# Mutating a minibinder against glutathione transferase

The target was a glutathione transferase from Alphaproteobacteria.

Target sequence: MTDAPQPVRLVTCSTAPNPRRVNAFLIEKGVEIPKEEIDLATRAHYDPAHLDKFGTHHLPALELSDGSTLTETMAICRYLEALHPEPNLMGATPLELGRIDQWNRRVEFMIMLPAAYVFRHSHPAMATLEVQEPVMSEWHRRPLAKGLEVVEARLRASPFLAGDRFTMADINAYIALDFMRVTKTRVPEDHTATLAWQASLADRPSLQRYVPPAA

Starting binder sequence: EYTPEEKQERALRRLELVIDAVIEEAGSKAAAAELSGVSEAELDEMWDGLRQWAREDPDEFSDFLDAFLFPR

Structure prediction before any mutation:
């Protein structure tokens, strides 16, 4: 632990869903990392220097004190959890580790991914910005609806997604459901457990919508 | 904090960068129109609709644009 390289620069776009998850995680931890905010419209994350450093244009991207790097939202969070175990968000026991990761994966595959496909291939404003394939959107609407049913059923039986306490699974689910607004899809009105859970989390500073600072 | 006018100006500037990238990737505005299945005049009208949205609700438009631009 004492020899672990320390975070020195988080390259991010805090309004975007994946980097927003890291920001929420850090706020819940009370941990600050120097951040470099990228305006995605500038395409600075496609610059050769960025690609040479991180090996990908994807955000978020973490630079460590030994010059090494780490990418992928959940990998970054797992490293940060290991460096800062309290408050614990990713599991303190083997079963908790498994349960929280189970729900992280369910949210990503059943909600976030289908919502992204529905958005990109059906939103009318996208039609003049990229080529759309309507079948891609149609194919993902049913899995998205099913994912919402799975979350509702879980929250009828549990106060938080992965159990009795707030975890990274709740961060992921809250942000994925908030992302759905771009698909013009909402949590159904009869999913009362999900709606109550959303309301119970809505005032958390970590889950507030990011507003970019003045340049 | 951004003023309402600064938010609008930022949203419009960001949209123009995206439109420039769309044209560049297609090779020309005519090629971009062909890919979208419309005339260049129709493409202009659709892009003007996006500019109007950016002016009327810059926060909502910026959320849309970030979702579009985010790689996945």
């Amino acid at each position: 632990m004492t020899d672990a390289p320390q975070p020195v620069r988080l390259v991010t776009c805090s309004t975007a869903p994946n980097p927003r998850r890291v920001n929420a995680f850090l706020i819940e931890k009370g941990v600050e990392i120097p951040k470099e905010e990228i305006d995605l419209a500038t395409r600075a994350h496609y610059d050769p220097a960025h690609l040479d450093k991180f090996g990908t244009h994807h955000l978020p991207a973490l630079e460590l004190s030994d010059g090494s790097t780490l990418t992928e939202t959940m990998a970054i969070c797992r490293y940060l959890e290991a460096l800062h175990p309290e408050p614990n968000l990713m599991g303190a026991t083997p079963l908790e580790l498994g349960r929280i990761d189970q729900w992280n994966r369910r949210v990503e595959f059943m909600i976030m991914l289908p919502a992204a496909y529905v958005f990109r291939h059906s939103h009318p404003a996208m039609a003049t910005l990229e080529v759309q394939e309507p079948v891609m959107s149609e194919w993902h609407r049913r899995p998205l609806a099913k994912g919402l049913e799975v979350v509702e059923a879980r929250l009828r039986a549990s106060p938080f997604l992965a159990g009795d306490r707030f975890t990274m699974a709740d961060i992921n689910a809250y942000i994925a459901l908030d992302f759905m607004r771009v698909t013009k899809t909402r949590v159904p009105e009869d999913h009362t457990a999900t709606l109550a859970w959303q309301a119970s989390l809505a005032d958390r500073p970590s889950l507030q919508r990011y507003v970019p600072p003045a340049a | 904090e951004y003023t309402p006018e600064e938010k609008q100006e930022r949203a419009l500037r960001r949209l123009e960068l995206v439109i420039d990238a769309v044209i560049e990737e297609a090779g020309s505005k005519a090629a971009a129109a062909e890919l979208s299945g419309v005339s260049e005049a129709e493409l202009d009208e659709m892009w003007d609709g996006l500019r109007q949205w950016a002016r009327e609700d810059p926060d909502e438009f910026s959320d849309f644009l970030d979702a579009f631009l985010f790689p996945r």

All structures and outcomes here were computed, so each verdict reflects a prediction rather than a measured affinity.

Variant 1. Mutating the binder's arginine 10 to tryptophan gave a looser predicted grip on the target. A flexible, positive side chain in helix 1 became a bulky aromatic one. Neither design could be placed reliably on the target, so no contact explained the decline. The starting design remained the parent, the sequence on which the next variant was built.

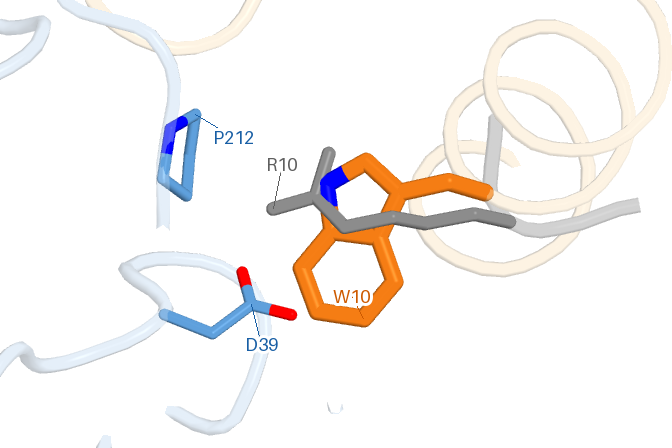
Arginine 10 to tryptophan near target Asp39 and Pro212, with the old side chain gray, the new one orange and target residues blue. Here and below, any dashes link polar atoms that lie close in one sampled model; the description keeps to bonds found in a majority of the models.

Variant 2. Valine 22 to leucine with arginine 72 to methionine was predicted to be roughly neutral for affinity. One mutation enlarged a hydrophobic side chain in helix 1, and the other removed a positive charge from the binder's last residue. The binding arrangement stayed uncertain, and neither was kept.

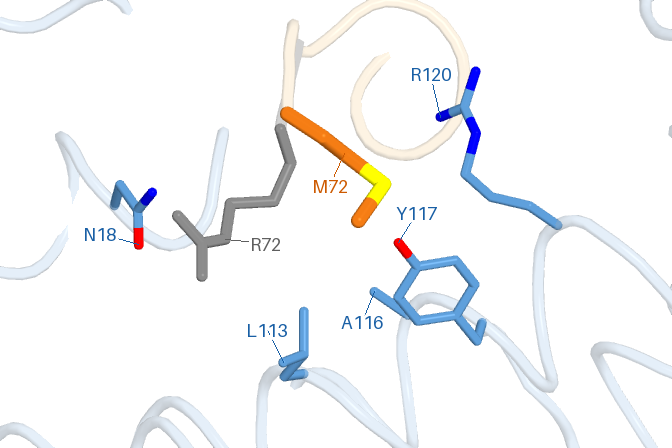
Arginine 72 to methionine, with target Asn18, Ala116, Tyr117 and Arg120.

Variant 3. Tyrosine 2 to arginine with tryptophan 47 to phenylalanine was expected to leave binding about as it was. Adding charge to the binder's opening loop while shrinking an aromatic side chain in helix 3 produced no dependable model of the complex. The parent was unchanged.

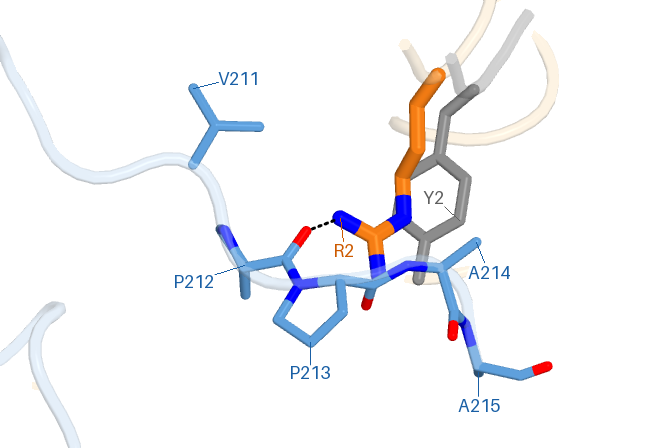
Tyrosine 2 to arginine, with target Val211 through Ala215.

Variant 4. Grafting tryptophan 47 to phenylalanine alone onto the parent loosened its predicted grip, and the mutation was dropped. Phenylalanine lacks tryptophan's hydrogen-bond donor, although the models were too uncertain to show any lost bond. The comparison with variant 3 suggested that binder Arg2 might have offset this cost.

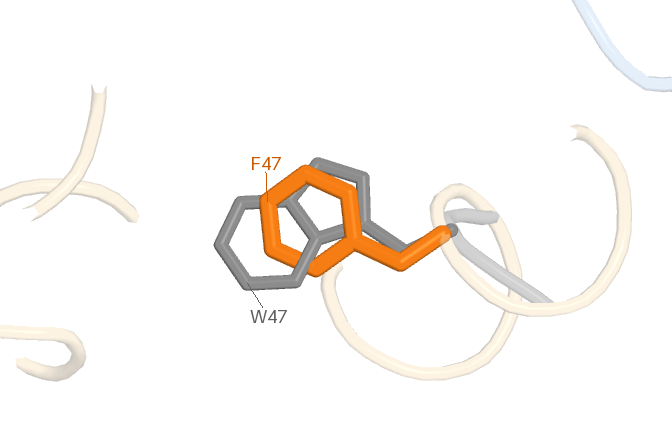
Tryptophan 47 to phenylalanine, with the parent laid onto the variant's pose and no target residue near enough to draw.

Variant 5. With tyrosine 2 changed to valine, the binder was predicted to bind more tightly, and this became the parent. The complex now had a credible arrangement, in which Val2 of the opening loop rested against target Ala214. A compact nonpolar side chain may suit the end of the target chain, though this small contact hardly explained why the whole binder settled.

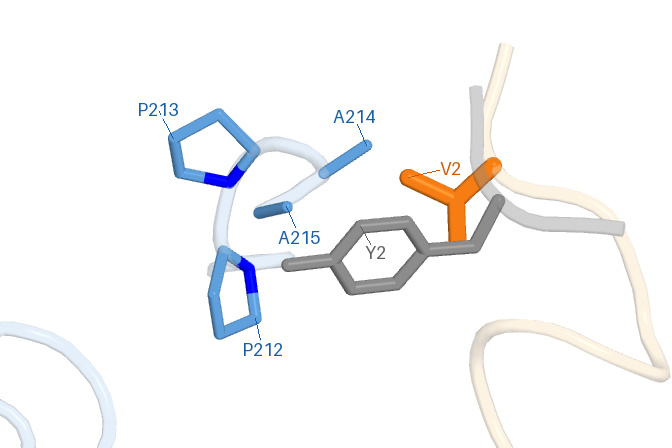
Tyrosine 2 to valine, with target Pro212 through Ala215.

Variant 6. The variant combining arginine 14 to tyrosine and phenylalanine 64 to tryptophan had a far looser predicted grip. In the parent, Arg14 of helix 1 formed a salt bridge with target Asp39 and touched Ala41. Phe64 of helix 4 nestled among target Phe119, His123, Ala125, Met126 and Leu129. Tyrosine cannot supply the charge, and tryptophan may have crowded that largely hydrophobic patch. The variant had no reliable placement and was discarded.

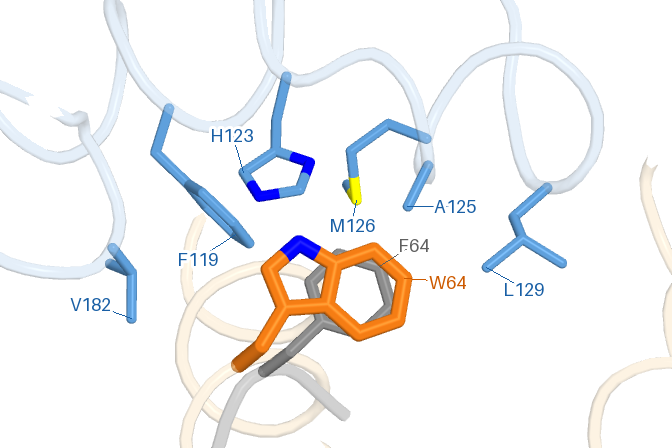
Phenylalanine 64 to tryptophan, laid onto the parent's pose, with target Phe119, His123, Met126 and Leu129.

Variant 7. Arginine 14 to asparagine with serine 36 to alanine was predicted to reduce affinity sharply. Ser36 in helix 2 had only grazed target Ala127 and Thr128, so the likelier cause was that short, neutral asparagine could not replace the salt bridge to target Asp39. With paired mutations and no trustworthy new structure, that remained an inference. Neither was kept.

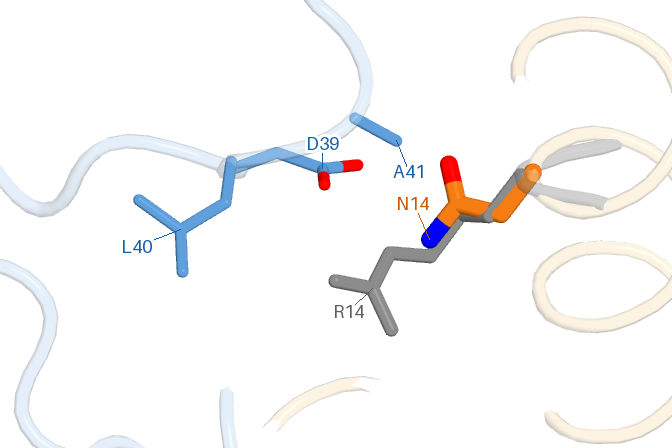
Arginine 14 to asparagine, laid onto the parent's pose, with target Asp39, Leu40 and Ala41.

Variant 8. Leucine 17 to aspartate with phenylalanine 64 to alanine was expected to weaken binding greatly. Leu17 in helix 1 had covered target Ala41, a nonpolar neighbor poorly suited to a carboxylate. Alanine at binder position 64 probably left the patch around target Phe119 and Met126 unfilled. The binder no longer docked convincingly, and the parent stood.

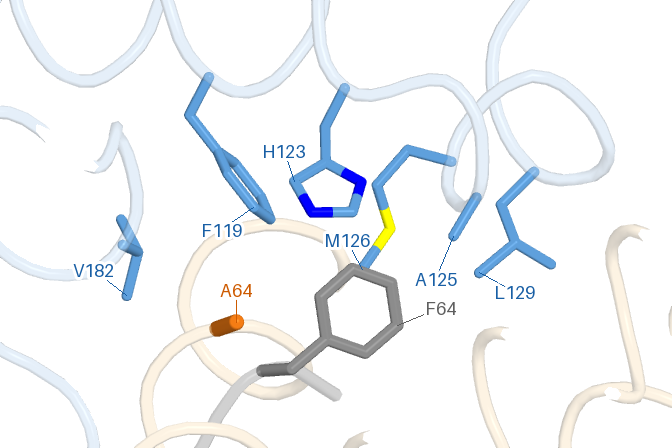
Phenylalanine 64 to alanine, with target Phe119, His123, Met126 and Leu129.

Variant 9. Grafting leucine 17 to phenylalanine and alanine 67 to glycine onto the parent greatly loosened its modelled grip. Ala67 in helix 4 had touched target Phe119 and hydrogen-bonded through its backbone to Arg120. Glycine removes the methyl group and tends to destabilize helices, while a rigid ring at position 17 may have fitted poorly against target Ala41. No clear pose emerged, and the pair was dropped.

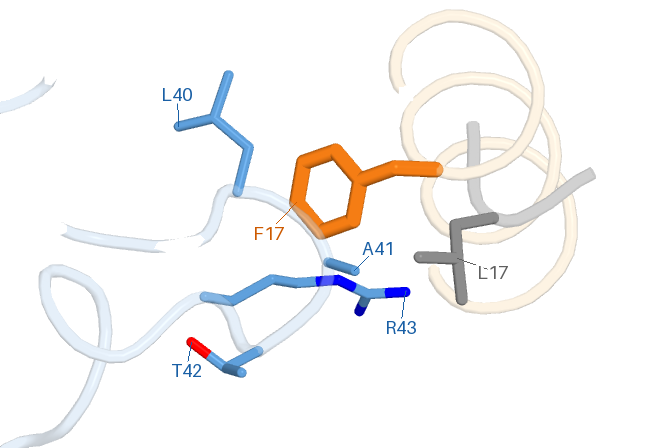
Leucine 17 to phenylalanine, with target Leu40 through Arg43.

Variant 10. Once phenylalanine 68 to tyrosine and phenylalanine 70 to aspartate were introduced, the binder was predicted to bind far more tightly. Both sat in helix 4. Tyr68 kept the contacts with target Met126, Leu129 and Arg120, traded Glu130 for Phe119, and added a hydrogen bond to the Leu129 backbone, which its hydroxyl made possible. Binder Phe70 had lain against target Ala16, Asn18, Pro19 and Leu40. Asp70 instead met Ala16, Pro17 and Asn18, hydrogen-bonding to both the backbone and side chain of Asn18. That residue begins a target helix, where exposed backbone amides often welcome a carboxylate. Elsewhere, binder Leu17 gained contact with target Thr42, and binder Asp66 with Thr15 and Ala16, while backbone hydrogen bonds from binder Ala67 to target Arg120 and binder Arg72 to target His58 disappeared. Neither mutation could be credited alone, and both entered the new parent.

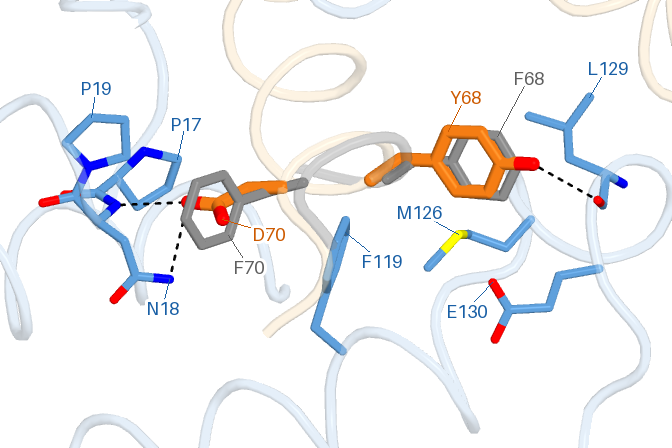
Phenylalanine 70 to aspartate and phenylalanine 68 to tyrosine, with target Pro17, Asn18, Phe119, Met126 and Leu129.

Variant 11. With arginine 14 to alanine and aspartate 59 to arginine, the computed grip was far looser than before. Binder Arg14 had paired with target Asp39, and Asp59 of helix 4 with target Arg209. Removing one charge and reversing the other presumably broke both salt bridges and added repulsion. The variant could not be positioned with confidence and was set aside.

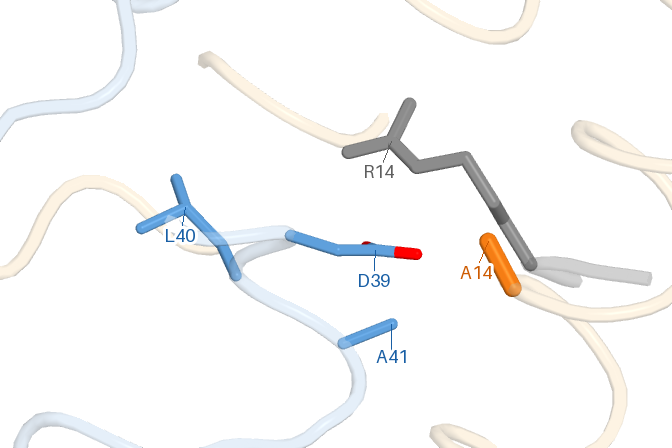
Arginine 14 to alanine, with target Asp39, Leu40 and Ala41.

Variant 12. The prediction for arginine 14 to tryptophan with aspartate 66 to tyrosine was a large loss of affinity. Asp66 in helix 4 had hydrogen-bonded to target Thr15 and fitted against Ala16, where a large ring might lack room. Tryptophan also offered no charge to target Asp39. Either could explain why the pose became uncertain, and the parent was retained.

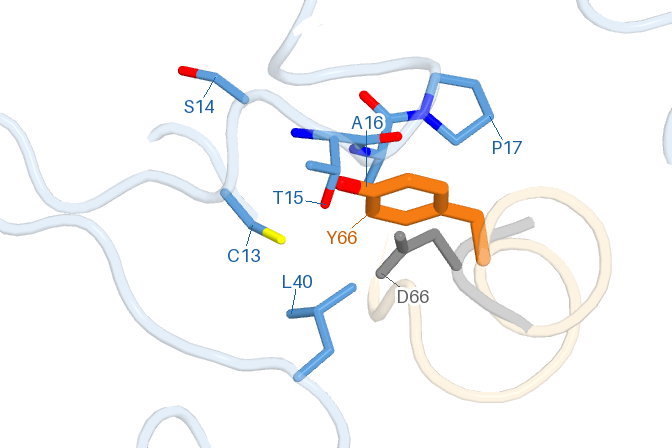
Aspartate 66 to tyrosine, laid onto the parent's pose, with target Cys13 through Pro17 and Leu40.

Variant 13. Serine 36 to leucine was expected to leave binding essentially as it was. Where serine had skimmed the surface, leucine reached target Thr128, Glu130 and Val131. Binder Val18 gained target Leu129, and the hydrogen bond from binder Trp47 moved to the backbone of Thr128. However, binder Leu17 and Leu43 lost target Thr42 and Thr128, respectively. Gains and losses may have cancelled, and the parent stayed the same.

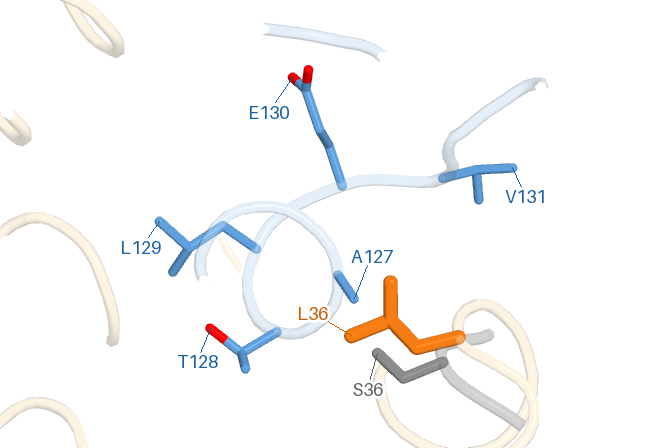
Serine 36 to leucine, with target Ala127 through Val131.

Variant 14. Grafting methionine 46 to threonine and tryptophan 47 to threonine onto the parent loosened its predicted grip. In helix 3, Thr46 still touched target Thr128, but Thr47 lost tryptophan's packing and hydrogen bond there. Binder Val22 also parted from target Leu129. Threonine's short reach and modest helix propensity may both have contributed, and the pair was not kept.

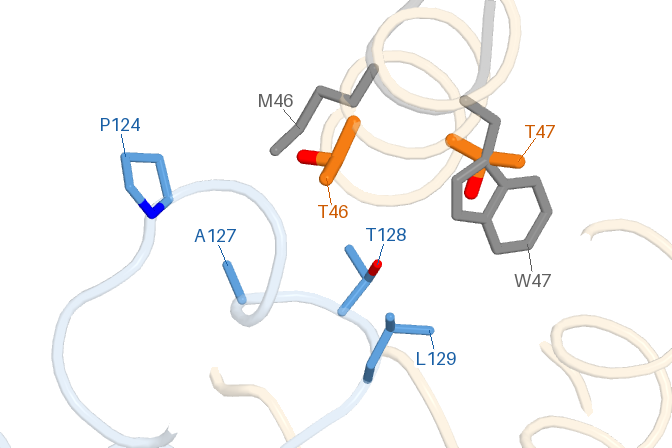
Methionine 46 and tryptophan 47, each to threonine, with target Pro124, Ala127, Thr128 and Leu129.

Variant 15. Once alanine 32 to isoleucine and aspartate 70 to glycine were introduced, the binder was predicted to bind far more loosely. Position 32 in helix 2 went from no steady contact to brushing target Thr128. Gly70 merely grazed target Leu40, without the hydrogen bonds to Asn18 and Arg120. Their loss seemed the likelier cause, though it was not tested alone. The variant was discarded.

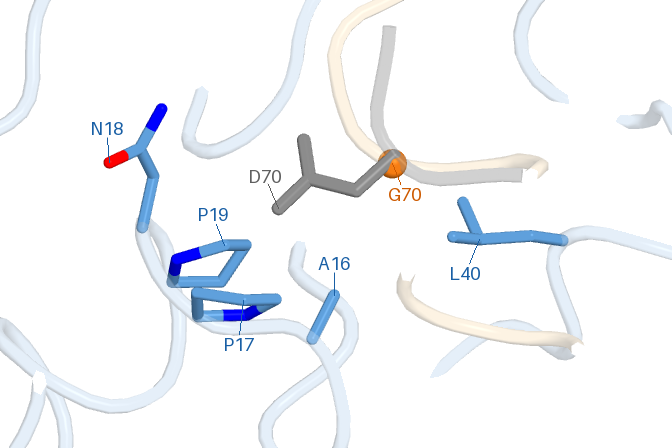
Aspartate 70 to glycine, with target Ala16 through Pro19 and Leu40.

Variant 16. The proline 71 to tyrosine variant's predicted grip was not appreciably tighter or looser than before. At the end of helix 4, Pro71 had leaned on target His57 and His58. Tyrosine instead reached target Ala116, Arg120 and Phe179 and hydrogen-bonded to Asn18. Binder Tyr68 and Asp70 lost their backbone hydrogen bonds to Arg120, perhaps offsetting the gain. The parent was kept.

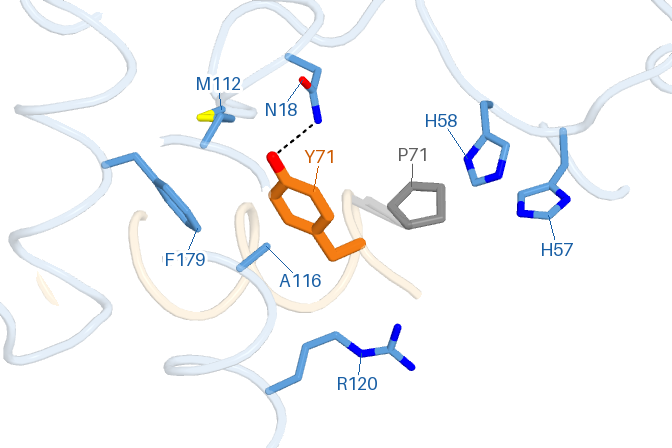
Proline 71 to tyrosine, with target Asn18, His57, His58, Arg120 and Phe179.

Variant 17. Serine 36 to leucine with proline 71 to methionine was predicted to enhance affinity, and both were kept. Met71 left the histidines for target Pro17, Ala116, Phe119, Arg120 and Phe179, and made its own backbone hydrogen bond to Arg120. Binder Leu36, Val18 and Trp47 gained the same contacts as in variant 13, and the backbone of binder Arg72 bonded to target His57. Packing was lost between binder Trp47 and target Thr128, and between binder Leu50 and target Leu129. Because Leu36 alone had been neutral, Met71 probably drove the gain, by itself or together with leucine. Its flexible chain may fit this mostly nonpolar site better than tyrosine's rigid ring.

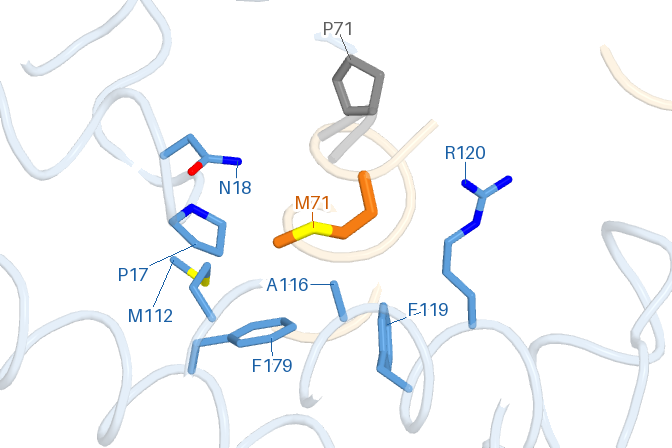
Proline 71 to methionine, with target Pro17, Ala116, Phe119, Arg120 and Phe179.

Variant 17 was the best design overall, carrying Val2, Leu36, Tyr68, Asp70 and Met71. Its interface was modelled with confidence, and its predicted binding was far better than the starting design's.

Final binder sequence: EVTPEEKQERALRRLELVIDAVIEEAGSKAAAAELLGVSEAELDEMWDGLRQWAREDPDEFSDFLDAYLDMR

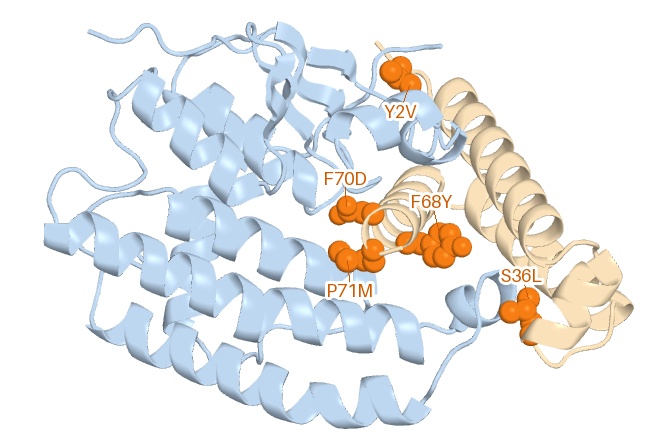
The final complex, with the target pale blue, the binder pale orange and side chains that differ from the start as orange spheres.

The predictions favored an interface carried mainly by binder helix 4. That meant aromatic Phe64 and Tyr68 against target Phe119, Met126 and Leu129, a small hydrogen-bond acceptor at position 70 facing target Asn18, and a flexible hydrophobic side chain at 71 near target Phe179. Around this core, the preferred designs paired binder Arg14 with target Asp39, Asp59 with target Arg209, Asp66 with target Thr15 and Trp47 with target Thr128. They also had compact valine at position 2 and leucine at 17, while 36 accepted serine or leucine.

The predictions disfavored removing or reversing those charges, resizing Phe64, replacing Leu17 with a charged or aromatic residue, shrinking Trp47 and putting glycine in helix 4. Most of these warnings came from paired mutations, so they applied more firmly to the combinations than to any single residue.